Scientist: Which surface of RraB, the gammaproteobacterial inhibitor of ribonuclease E, does this antibody Fv cover?

Colleague: A sheet bearing aromatic and acidic side chains, plus neighboring loops and a helix. The structures and binding effects here are all computed, not measured.

Scientist: The target sequence is MITKDSLIEMFNNISINTDWDMSKPMLWGYFFTDSNKEKLEKIAPLLEAEGYRVIDIYLSDKDTPNDIDLWWLHIEKIEIHTPDTLLKSNAFFYKFAENNNIDSYDGMDVGPISNIQPNH

The starting design is VH: QVQLVQSGAEVKKPGASVKVSCKASGYTFTYYLMNWVRQAPGQGLEWMGWIFLASGETNYAQKVQGRVTMTADTSTSTAYMDLRSLRSDDTAVYYCARSPYRSRDSNKGSRIVWGQGTTVTVSS VL: DIVMTQTPLSLSVTPGQPASISCKSSQSLVDIFGKTLLYWYLQKPGQPPQLLIYEVSNRKSGVPDRFSGSGSGTDFTLKISRVEAEDVGIYYCMQALQTPWTFGQGTKVEIK

Predicted complex (target, then binder):
Amino acid sequence: MITKDSLIEMFNNISINTDWDMSKPMLWGYFFTDSNKEKLEKIAPLLEAEGYRVIDIYLSDKDTPNDIDLWWLHIEKIEIHTPDTLLKSNAFFYKFAENNNIDSYDGMDVGPISNIQPNH
Amino acid sequence: QVQLVQSGAEVKKPGASVKVSCKASGYTFTYYLMNWVRQAPGQGLEWMGWIFLASGETNYAQKVQGRVTMTADTSTSTAYMDLRSLRSDDTAVYYCARSPYRSRDSNKGSRIVWGQGTTVTVSS
Amino acid sequence: DIVMTQTPLSLSVTPGQPASISCKSSQSLVDIFGKTLLYWYLQKPGQPPQLLIYEVSNRKSGVPDRFSGSGSGTDFTLKISRVEAEDVGIYYCMQALQTPWTFGQGTKVEIK
């Protein structure tokens, strides 16, 4: 599970390595993984109902042809986070994955708000 | 299997334009960025820009800003790079290279996939 | 722009002998997650670049274990423990922390 210390470190890395103002809205992405694409398709509308935009469900690249399929669900939201609020969001996503039998909540990323708008 | 197949070699005169195509297969085309990288004869690799295939948003290297247009056709899974006002120093092999949209992908394999290259020769 | 500096620019190696290539970046390549976005590519004649090492030290699947990467911060090294004929080509380090992607000048490795 993603720890509070690791989130504090992430915010410290952002402060050191970028000129971003984290007190302003940012584009936060959240990711779920499962070997079964249909399980991710089933939860996508539930996450939309919680106010997240579904970006895509995509197949991860394989290192060899024999690797199992690993599917990613990418959702996003324009919001403001601190380490504490992000910890609470992660706790919600871990519980959500467990309750819906999703293999993993695979964490989050963040970037500036931009015109990049992935299809449905 | 992920694959990028580029259009064939081009010979152009100074002042002309060239449009190189890059057809993608084996992955979710719209999820990724398409980068263009060129390599002049006997030289290193030079990044030219990217296009985000879902939105059409672009980011161009300063050196080619104003002369380059990158586009995509999602219905054919094809990206294009159009370079105008060609000069002899634009002679190079032009590569398309797919890269991840976000940094979160925990896949340990290659995230950047390269096309085979397109030779563009600009001669007077 | 992040400047990537490779040394040496050319290397002639007796088959079976080791080779070592240095890459230095003008700034830290550490991302928001603490990962170091430094990559090593091999370009064989007439081919696109092929990935050998990602994130400093991780071999891409199928790359022989005679290739290893190391380093931290701004100083990185690619080592080939025993150079073989198929290893000839130009080696590039690359940073993917930010656009523009920037590459080292390349190190041409030849068999003597």

Colleague: Numbering is sequential along each chain. Binder residues carry HC or LC, for heavy or light chain; all others are the target's. Each mutant is built on the best design so far and compared with it.

Scientist: What about HC serine 106 to phenylalanine, HC lysine 108 to asparagine and LC glycine 34 to glutamine?

Colleague: The serine rests on Trp72, the lysine has no stable contact, and the glycine grazes Asn13. This mutant is predicted to bind much more weakly. It has no reliable pose from which to read a cause.

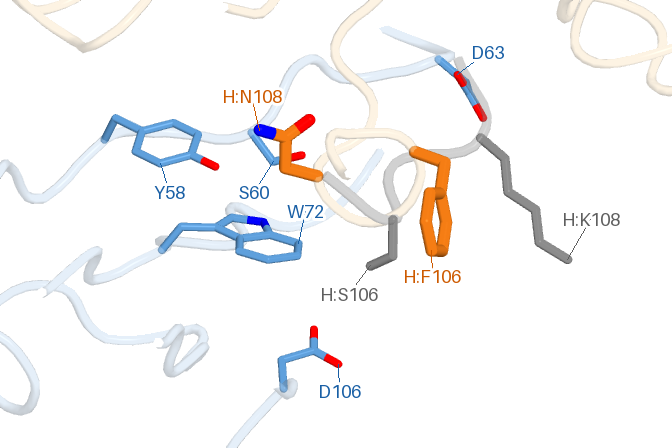
HC lysine 108 to asparagine and HC serine 106 to phenylalanine, overlaid on the earlier pose near Trp72 and Asp106, with old side chains gray, new ones orange and target residues blue. Dashes in these pictures mark polar contacts in a single prediction; a bond that most other predictions lack is treated as absent in the text.

Scientist: And HC tyrosine 101 to proline with LC threonine 99 to serine?

Colleague: The tyrosine lies against His74 and Ile116; the threonine makes no lasting contact. Predicted binding is tighter, and both mutations are kept. The proline only brushes Ile116, but the pose shifts: HC Arg104 trades a hydrogen bond for a salt bridge with Asp109, and HC Lys108 reaches Phe31 and Tyr58. Proline may favorably stiffen the CDR-H3 loop, though its effect isn't isolated.

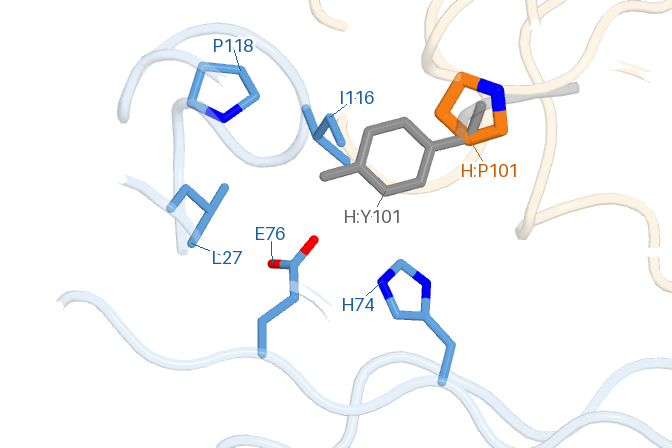
HC tyrosine 101 to proline, near His74 and Ile116.

Scientist: HC glutamate 57 to aspartate and HC glycine 109 to proline?

Colleague: The glutamate is now free of the target, while the glycine's backbone hydrogen-bonds to Ser60 and Asp61. The pair is predicted to bind more weakly. Those bonds vanish, along with the recent gains at HC Arg104 and HC Lys108. Proline lacks an amide hydrogen and restricts the backbone, which could explain this.

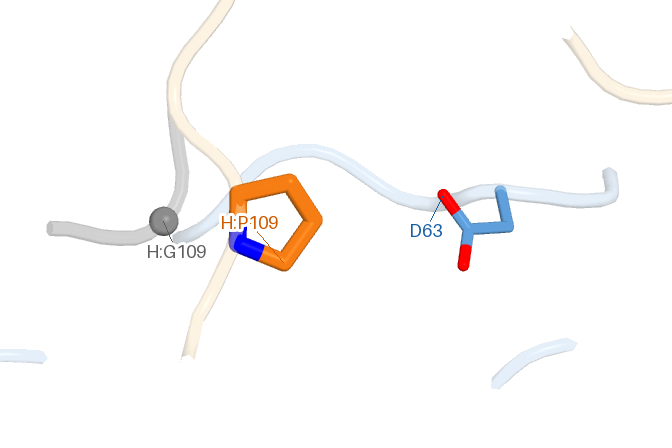
HC glycine 109 to proline, near Asp63, with the old binder overlaid on the new pose.

Scientist: Suppose we take HC arginine 102 to glutamate and LC isoleucine 32 to leucine.

Colleague: The arginine forms salt bridges with Glu76 and Asp109; the isoleucine touches Ile14 and Trp20. Weaker binding is predicted. In a shifted pose, leucine keeps those neighbors and adds Thr18, but glutamate finds no partner. Reversing the charge beside two acids is the likelier cost.

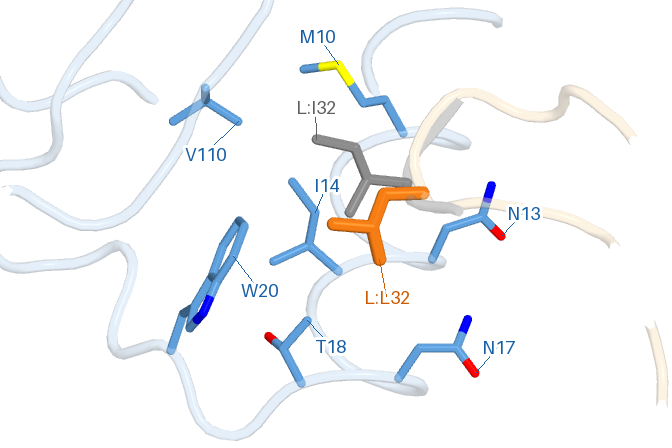
LC isoleucine 32 to leucine, near Ile14, Thr18 and Trp20.

Scientist: How about HC tyrosine 32 to tryptophan, HC aspartate 105 to serine and LC alanine 96 to aspartate?

Colleague: Only the tyrosine touches the target, lightly, around Tyr58. This mutant is predicted to bind much more tightly, so all three carry forward. The pose shifts, the tryptophan packs against Tyr58, the serine hydrogen-bonds to Met108's backbone, and the new aspartate makes a backbone hydrogen bond with His120. Removing an acid from a loop facing acids may also help, but the credit can't be divided.

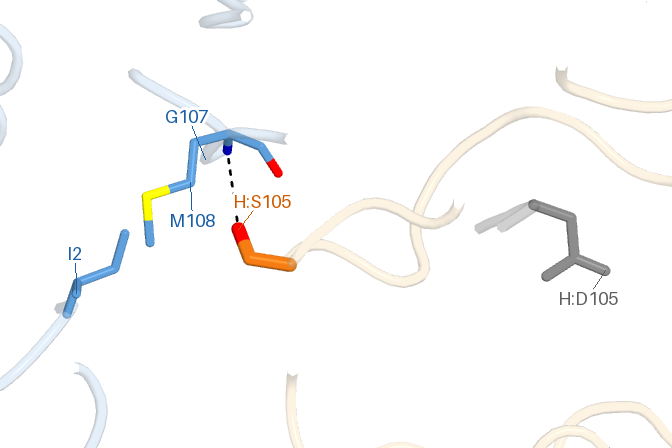
HC aspartate 105 to serine, near Gly107 and Met108, with the old binder overlaid on the new pose.

Scientist: HC tyrosine 31 to arginine, HC serine 55 to aspartate and HC serine 103 to aspartate?

Colleague: The tyrosine contacts Ile55 and His74 and hydrogen-bonds to Glu76. HC Ser55 has no steady partner, and HC Ser103 skims Asp109. The prediction is much weaker binding, in a different pose. Arginine pairs with Asp56 and HC Asp103 bonds to Asn119, but these apparently don't replace the ring's fit on the sheet.

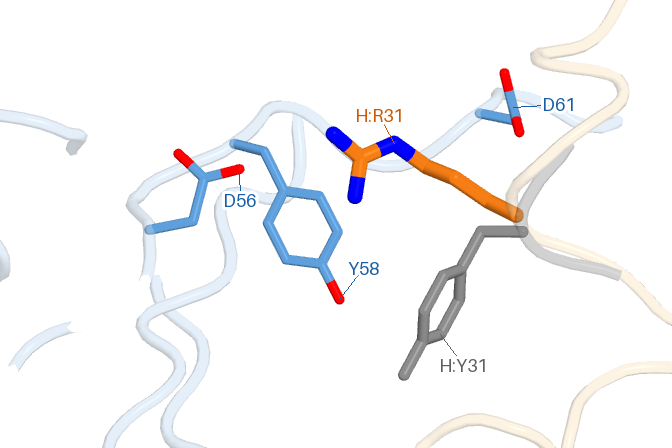
HC tyrosine 31 to arginine, near Asp56 and Tyr58, with the old binder overlaid on the new pose.

Scientist: What of HC leucine 33 to histidine, HC arginine 104 to isoleucine and HC serine 105 to valine?

Colleague: The leucine sits on Pro118, the arginine lies on Phe31 and bonds to Tyr58, and the serine bonds to Met108. Together they are predicted to bind far more weakly. Histidine loses Pro118. Isoleucine and valine still pack, and the backbone pairing with Met108 survives, but neither side chain can hydrogen-bond, suggesting that packing alone is insufficient here.

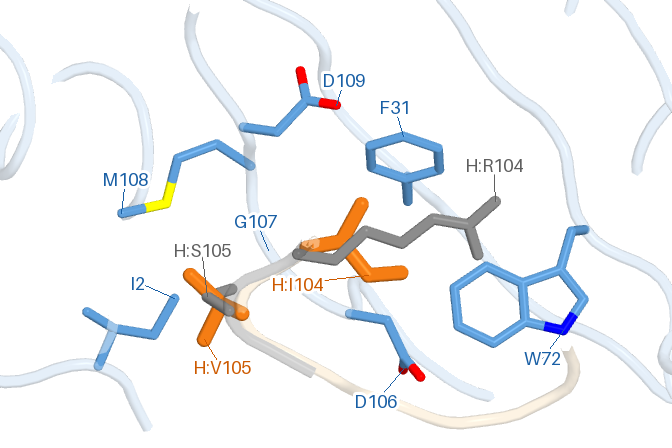
HC arginine 104 to isoleucine and HC serine 105 to valine, near Phe31, Trp72 and Met108.

Scientist: And HC phenylalanine 29 to tyrosine, HC serine 55 to aspartate and HC proline 100 to arginine?

Colleague: None of the old residues holds a steady contact. The mutant is predicted to bind more tightly and becomes the best design so far. Tyrosine settles against Asp56, Tyr58 and His74, hydrogen-bonding to the histidine. It plausibly contributes most, since the aspartate stays unengaged and the arginine just grazes Trp72.

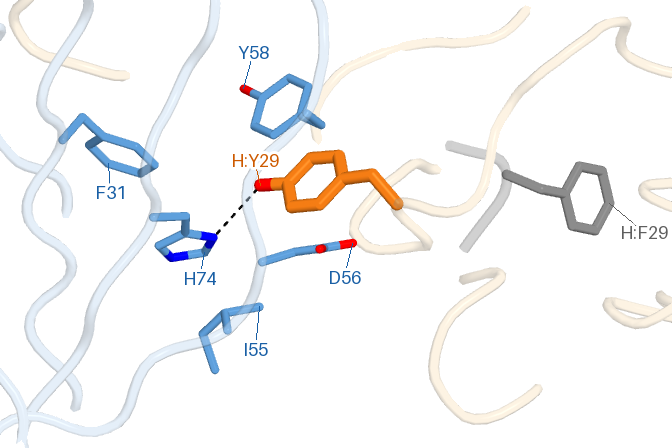
HC phenylalanine 29 to tyrosine, near Asp56, Tyr58 and His74, with the old binder overlaid on the new pose.

Scientist: HC serine 106 to asparagine, HC arginine 111 to lysine and LC phenylalanine 33 to serine?

Colleague: The serine now hydrogen-bonds to Asp106, the arginine pairs with Asp63, and the phenylalanine nestles against Met10 and Met108. Predicted binding falls sharply. Asparagine touches Asp106 without bonding, lysine hardly reaches Asp63, and serine leaves the methionines. Any of these losses could matter.

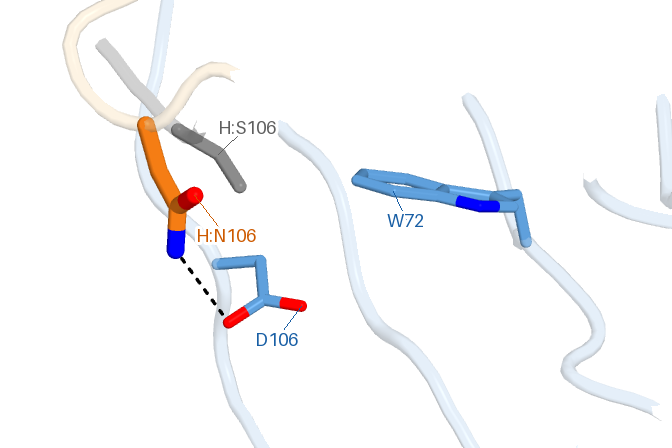
HC serine 106 to asparagine, near Trp72 and Asp106.

Scientist: What happens with HC proline 101 to asparagine, HC serine 103 to aspartate and LC leucine 37 to glutamine?

Colleague: The proline rests on Ile116, the serine brushes Met108 and Asp109, and the leucine has no stable contact. Predicted binding is about the same, so nothing is kept. Asparagine loses Ile116 and HC Ser106 loses its hydrogen bond, while HC Arg102 gains one to Pro112's backbone, perhaps compensating. The proline seems replaceable.

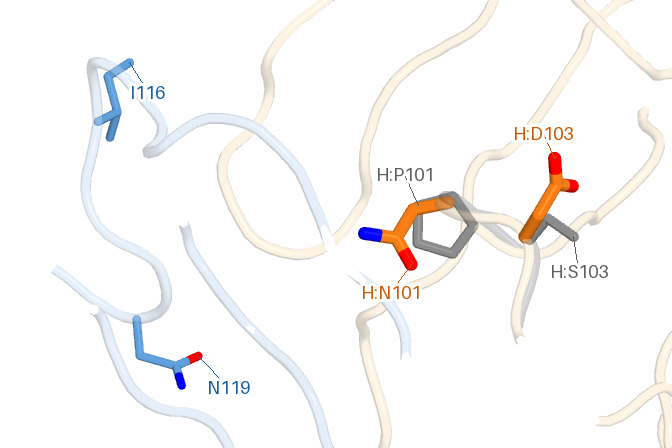
HC serine 103 to aspartate and HC proline 101 to asparagine, near Ile116 and Asn119.

Scientist: HC arginine 98 to lysine, HC arginine 111 to leucine and LC leucine 97 to isoleucine?

Colleague: The arginines form salt bridges with Asp61 and Asp63, respectively, and the leucine skims Asn119. This combination is predicted to bind much more weakly. No dependable pose emerges, so a disrupted grip on that acidic loop is only a guess.

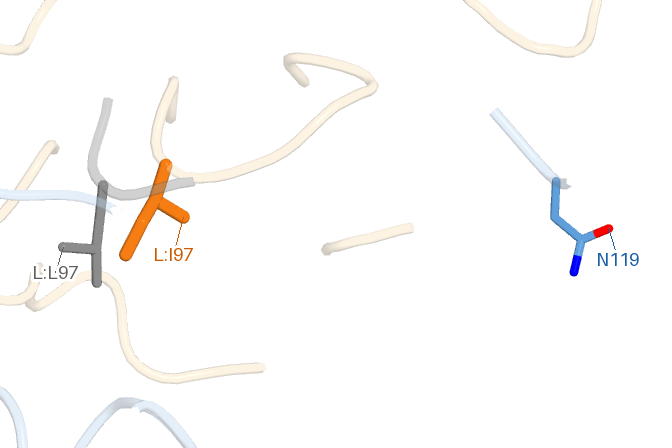
LC leucine 97 to isoleucine, near Asn119.

Scientist: Consider HC glycine 109 to glutamine, LC leucine 97 to tyrosine and LC serine 99 to tryptophan.

Colleague: The old residues lightly touch Ser60, Asn119 and Pro118, respectively. The mutant is predicted to bind about as tightly, and isn't adopted. Tyrosine reaches His120 and tryptophan covers Ile116 through Pro118, while HC Tyr29 loses packing on His74. Extra contact with the target's tail may be worth little, or be offset by that loss.

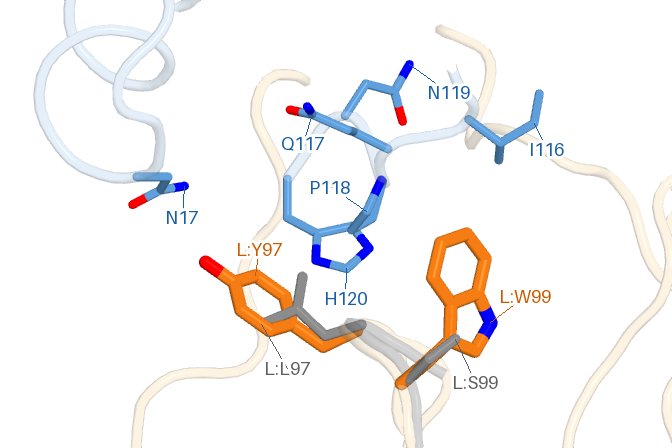
LC leucine 97 to tyrosine and LC serine 99 to tryptophan, near Ile116, Pro118 and His120.

Scientist: HC tyrosine 29 to arginine with HC arginine 102 to leucine?

Colleague: The tyrosine sits against Asp56, Tyr58 and His74. The arginine pairs with Asp109, lies along Val110 and Gly111, and bonds to Leu27's backbone. Much weaker binding is predicted. The new arginine pairs with Asp56, but leucine holds nothing, and the shifted pose breaks HC Ser105's bonds to Met108. Two anchors have probably gone together.

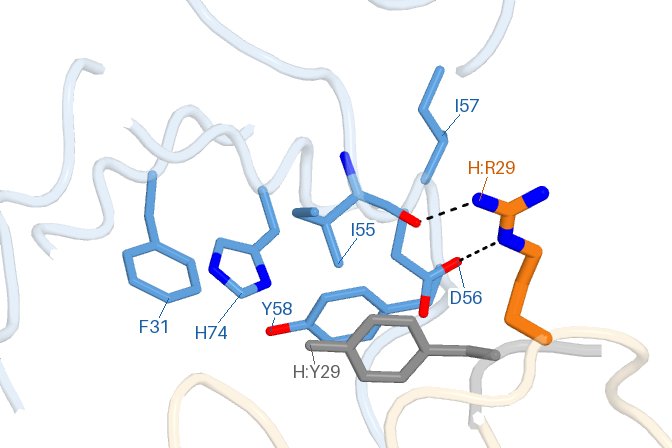
HC tyrosine 29 to arginine, near Asp56, Tyr58 and His74.

Scientist: And HC tyrosine 29 to aspartate, HC lysine 108 to proline and LC leucine 97 to phenylalanine?

Colleague: The tyrosine has those same partners, and the leucine grazes Asn119. The lysine stretches over Leu70 and Trp72 and pairs with Asp106. The trio is predicted to bind far more weakly. Phenylalanine reaches His120, but proline loses the lysine's contacts, and the aspartate sits near Asp56, which likely repels it.

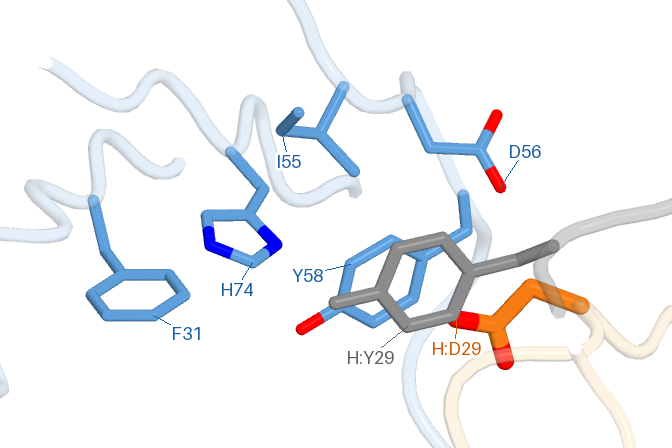
HC tyrosine 29 to aspartate, near Asp56, Tyr58 and His74.

Scientist: What about HC arginine 102 to serine and LC aspartate 31 to serine?

Colleague: The arginine holds Asp109 and its surroundings; the aspartate only brushes Asn13. Predicted binding drops greatly. HC Ser102 merely grazes Pro118, and as the pose shifts, HC Tyr29 leaves His74. As with glutamate and leucine there, losing the long, positive side chain is the probable cause.

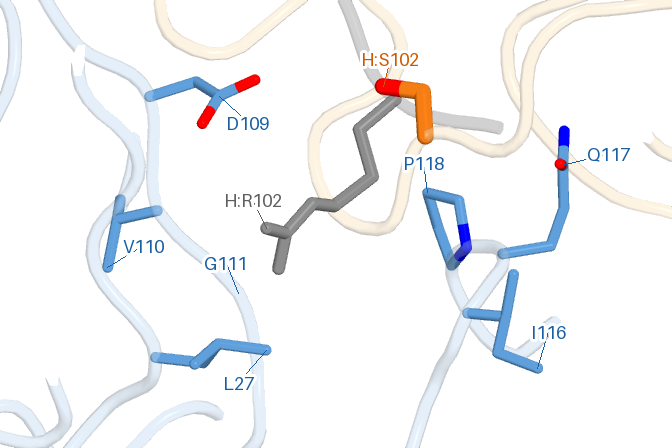
HC arginine 102 to serine, near Leu27, Asp109 and Pro118.

Scientist: HC lysine 108 to glutamine, HC glycine 109 to threonine and LC aspartate 31 to arginine?

Colleague: The lysine contacts Leu70, Trp72 and Asp106, while the glycine and aspartate skim Ser60 and Asn13. This mutant is predicted to bind much more weakly. The arginine reaches His120 and the threonine has no steady contact. Glutamine keeps Trp72 but cannot form the salt bridge, and HC Ser106's bond to Asp106 also goes, suggesting that the charge matters.

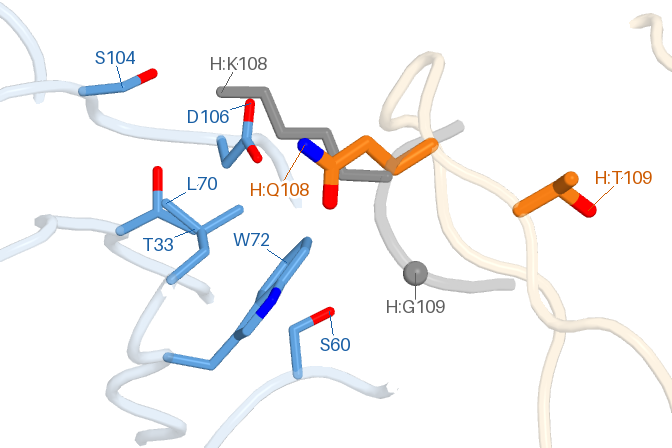
HC lysine 108 to glutamine and HC glycine 109 to threonine, near Leu70, Trp72 and Asp106.

Scientist: Which design is best overall?

Colleague: The one with HC Tyr29, Trp32, Asp55, Arg100, Pro101 and Ser105, plus LC Asp96 and Ser99. It has a confidently modelled interface and is predicted to bind much more tightly than the start.

Its sequence is VH: QVQLVQSGAEVKKPGASVKVSCKASGYTYTYWLMNWVRQAPGQGLEWMGWIFLADGETNYAQKVQGRVTMTADTSTSTAYMDLRSLRSDDTAVYYCARSRPRSRSSNKGSRIVWGQGTTVTVSS VL: DIVMTQTPLSLSVTPGQPASISCKSSQSLVDIFGKTLLYWYLQKPGQPPQLLIYEVSNRKSGVPDRFSGSGSGTDFTLKISRVEAEDVGIYYCMQDLQSPWTFGQGTKVEIK

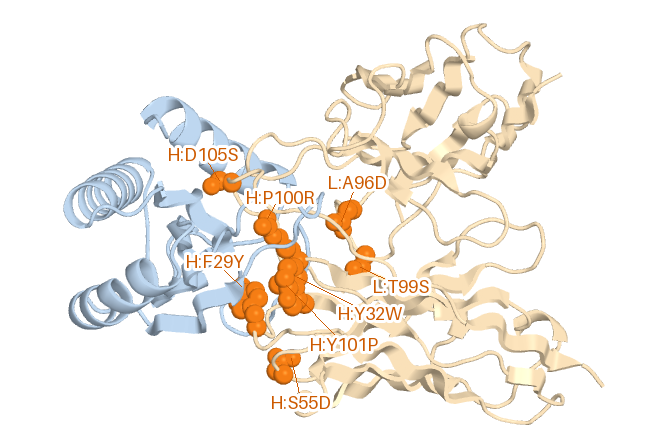
The whole final complex, with the target pale blue, the binder pale orange and side chains that differ from the start as orange spheres.

Scientist: So what does this target want from a binder?

Colleague: Mutations came in groups, so single positions remain inferences. The predictions favor positive side chains facing its acids: HC Arg102 at Asp109, HC Lys108 at Asp106, and HC Arg98 and Arg111 at Asp61 and Asp63. They favor tyrosines at HC 29 and 31 around His74, HC Arg104 on Phe31, and small hydrogen-bonding serines at HC 105 and 106. Hydrophobic residues suit the edges, with LC Phe33 on the methionines and HC Leu33 on Pro118.

They disfavor removing those positive charges, replacing the tyrosines with charged residues, and putting proline at HC 108 or 109. Adding bulk against the target's tail brings no predicted gain.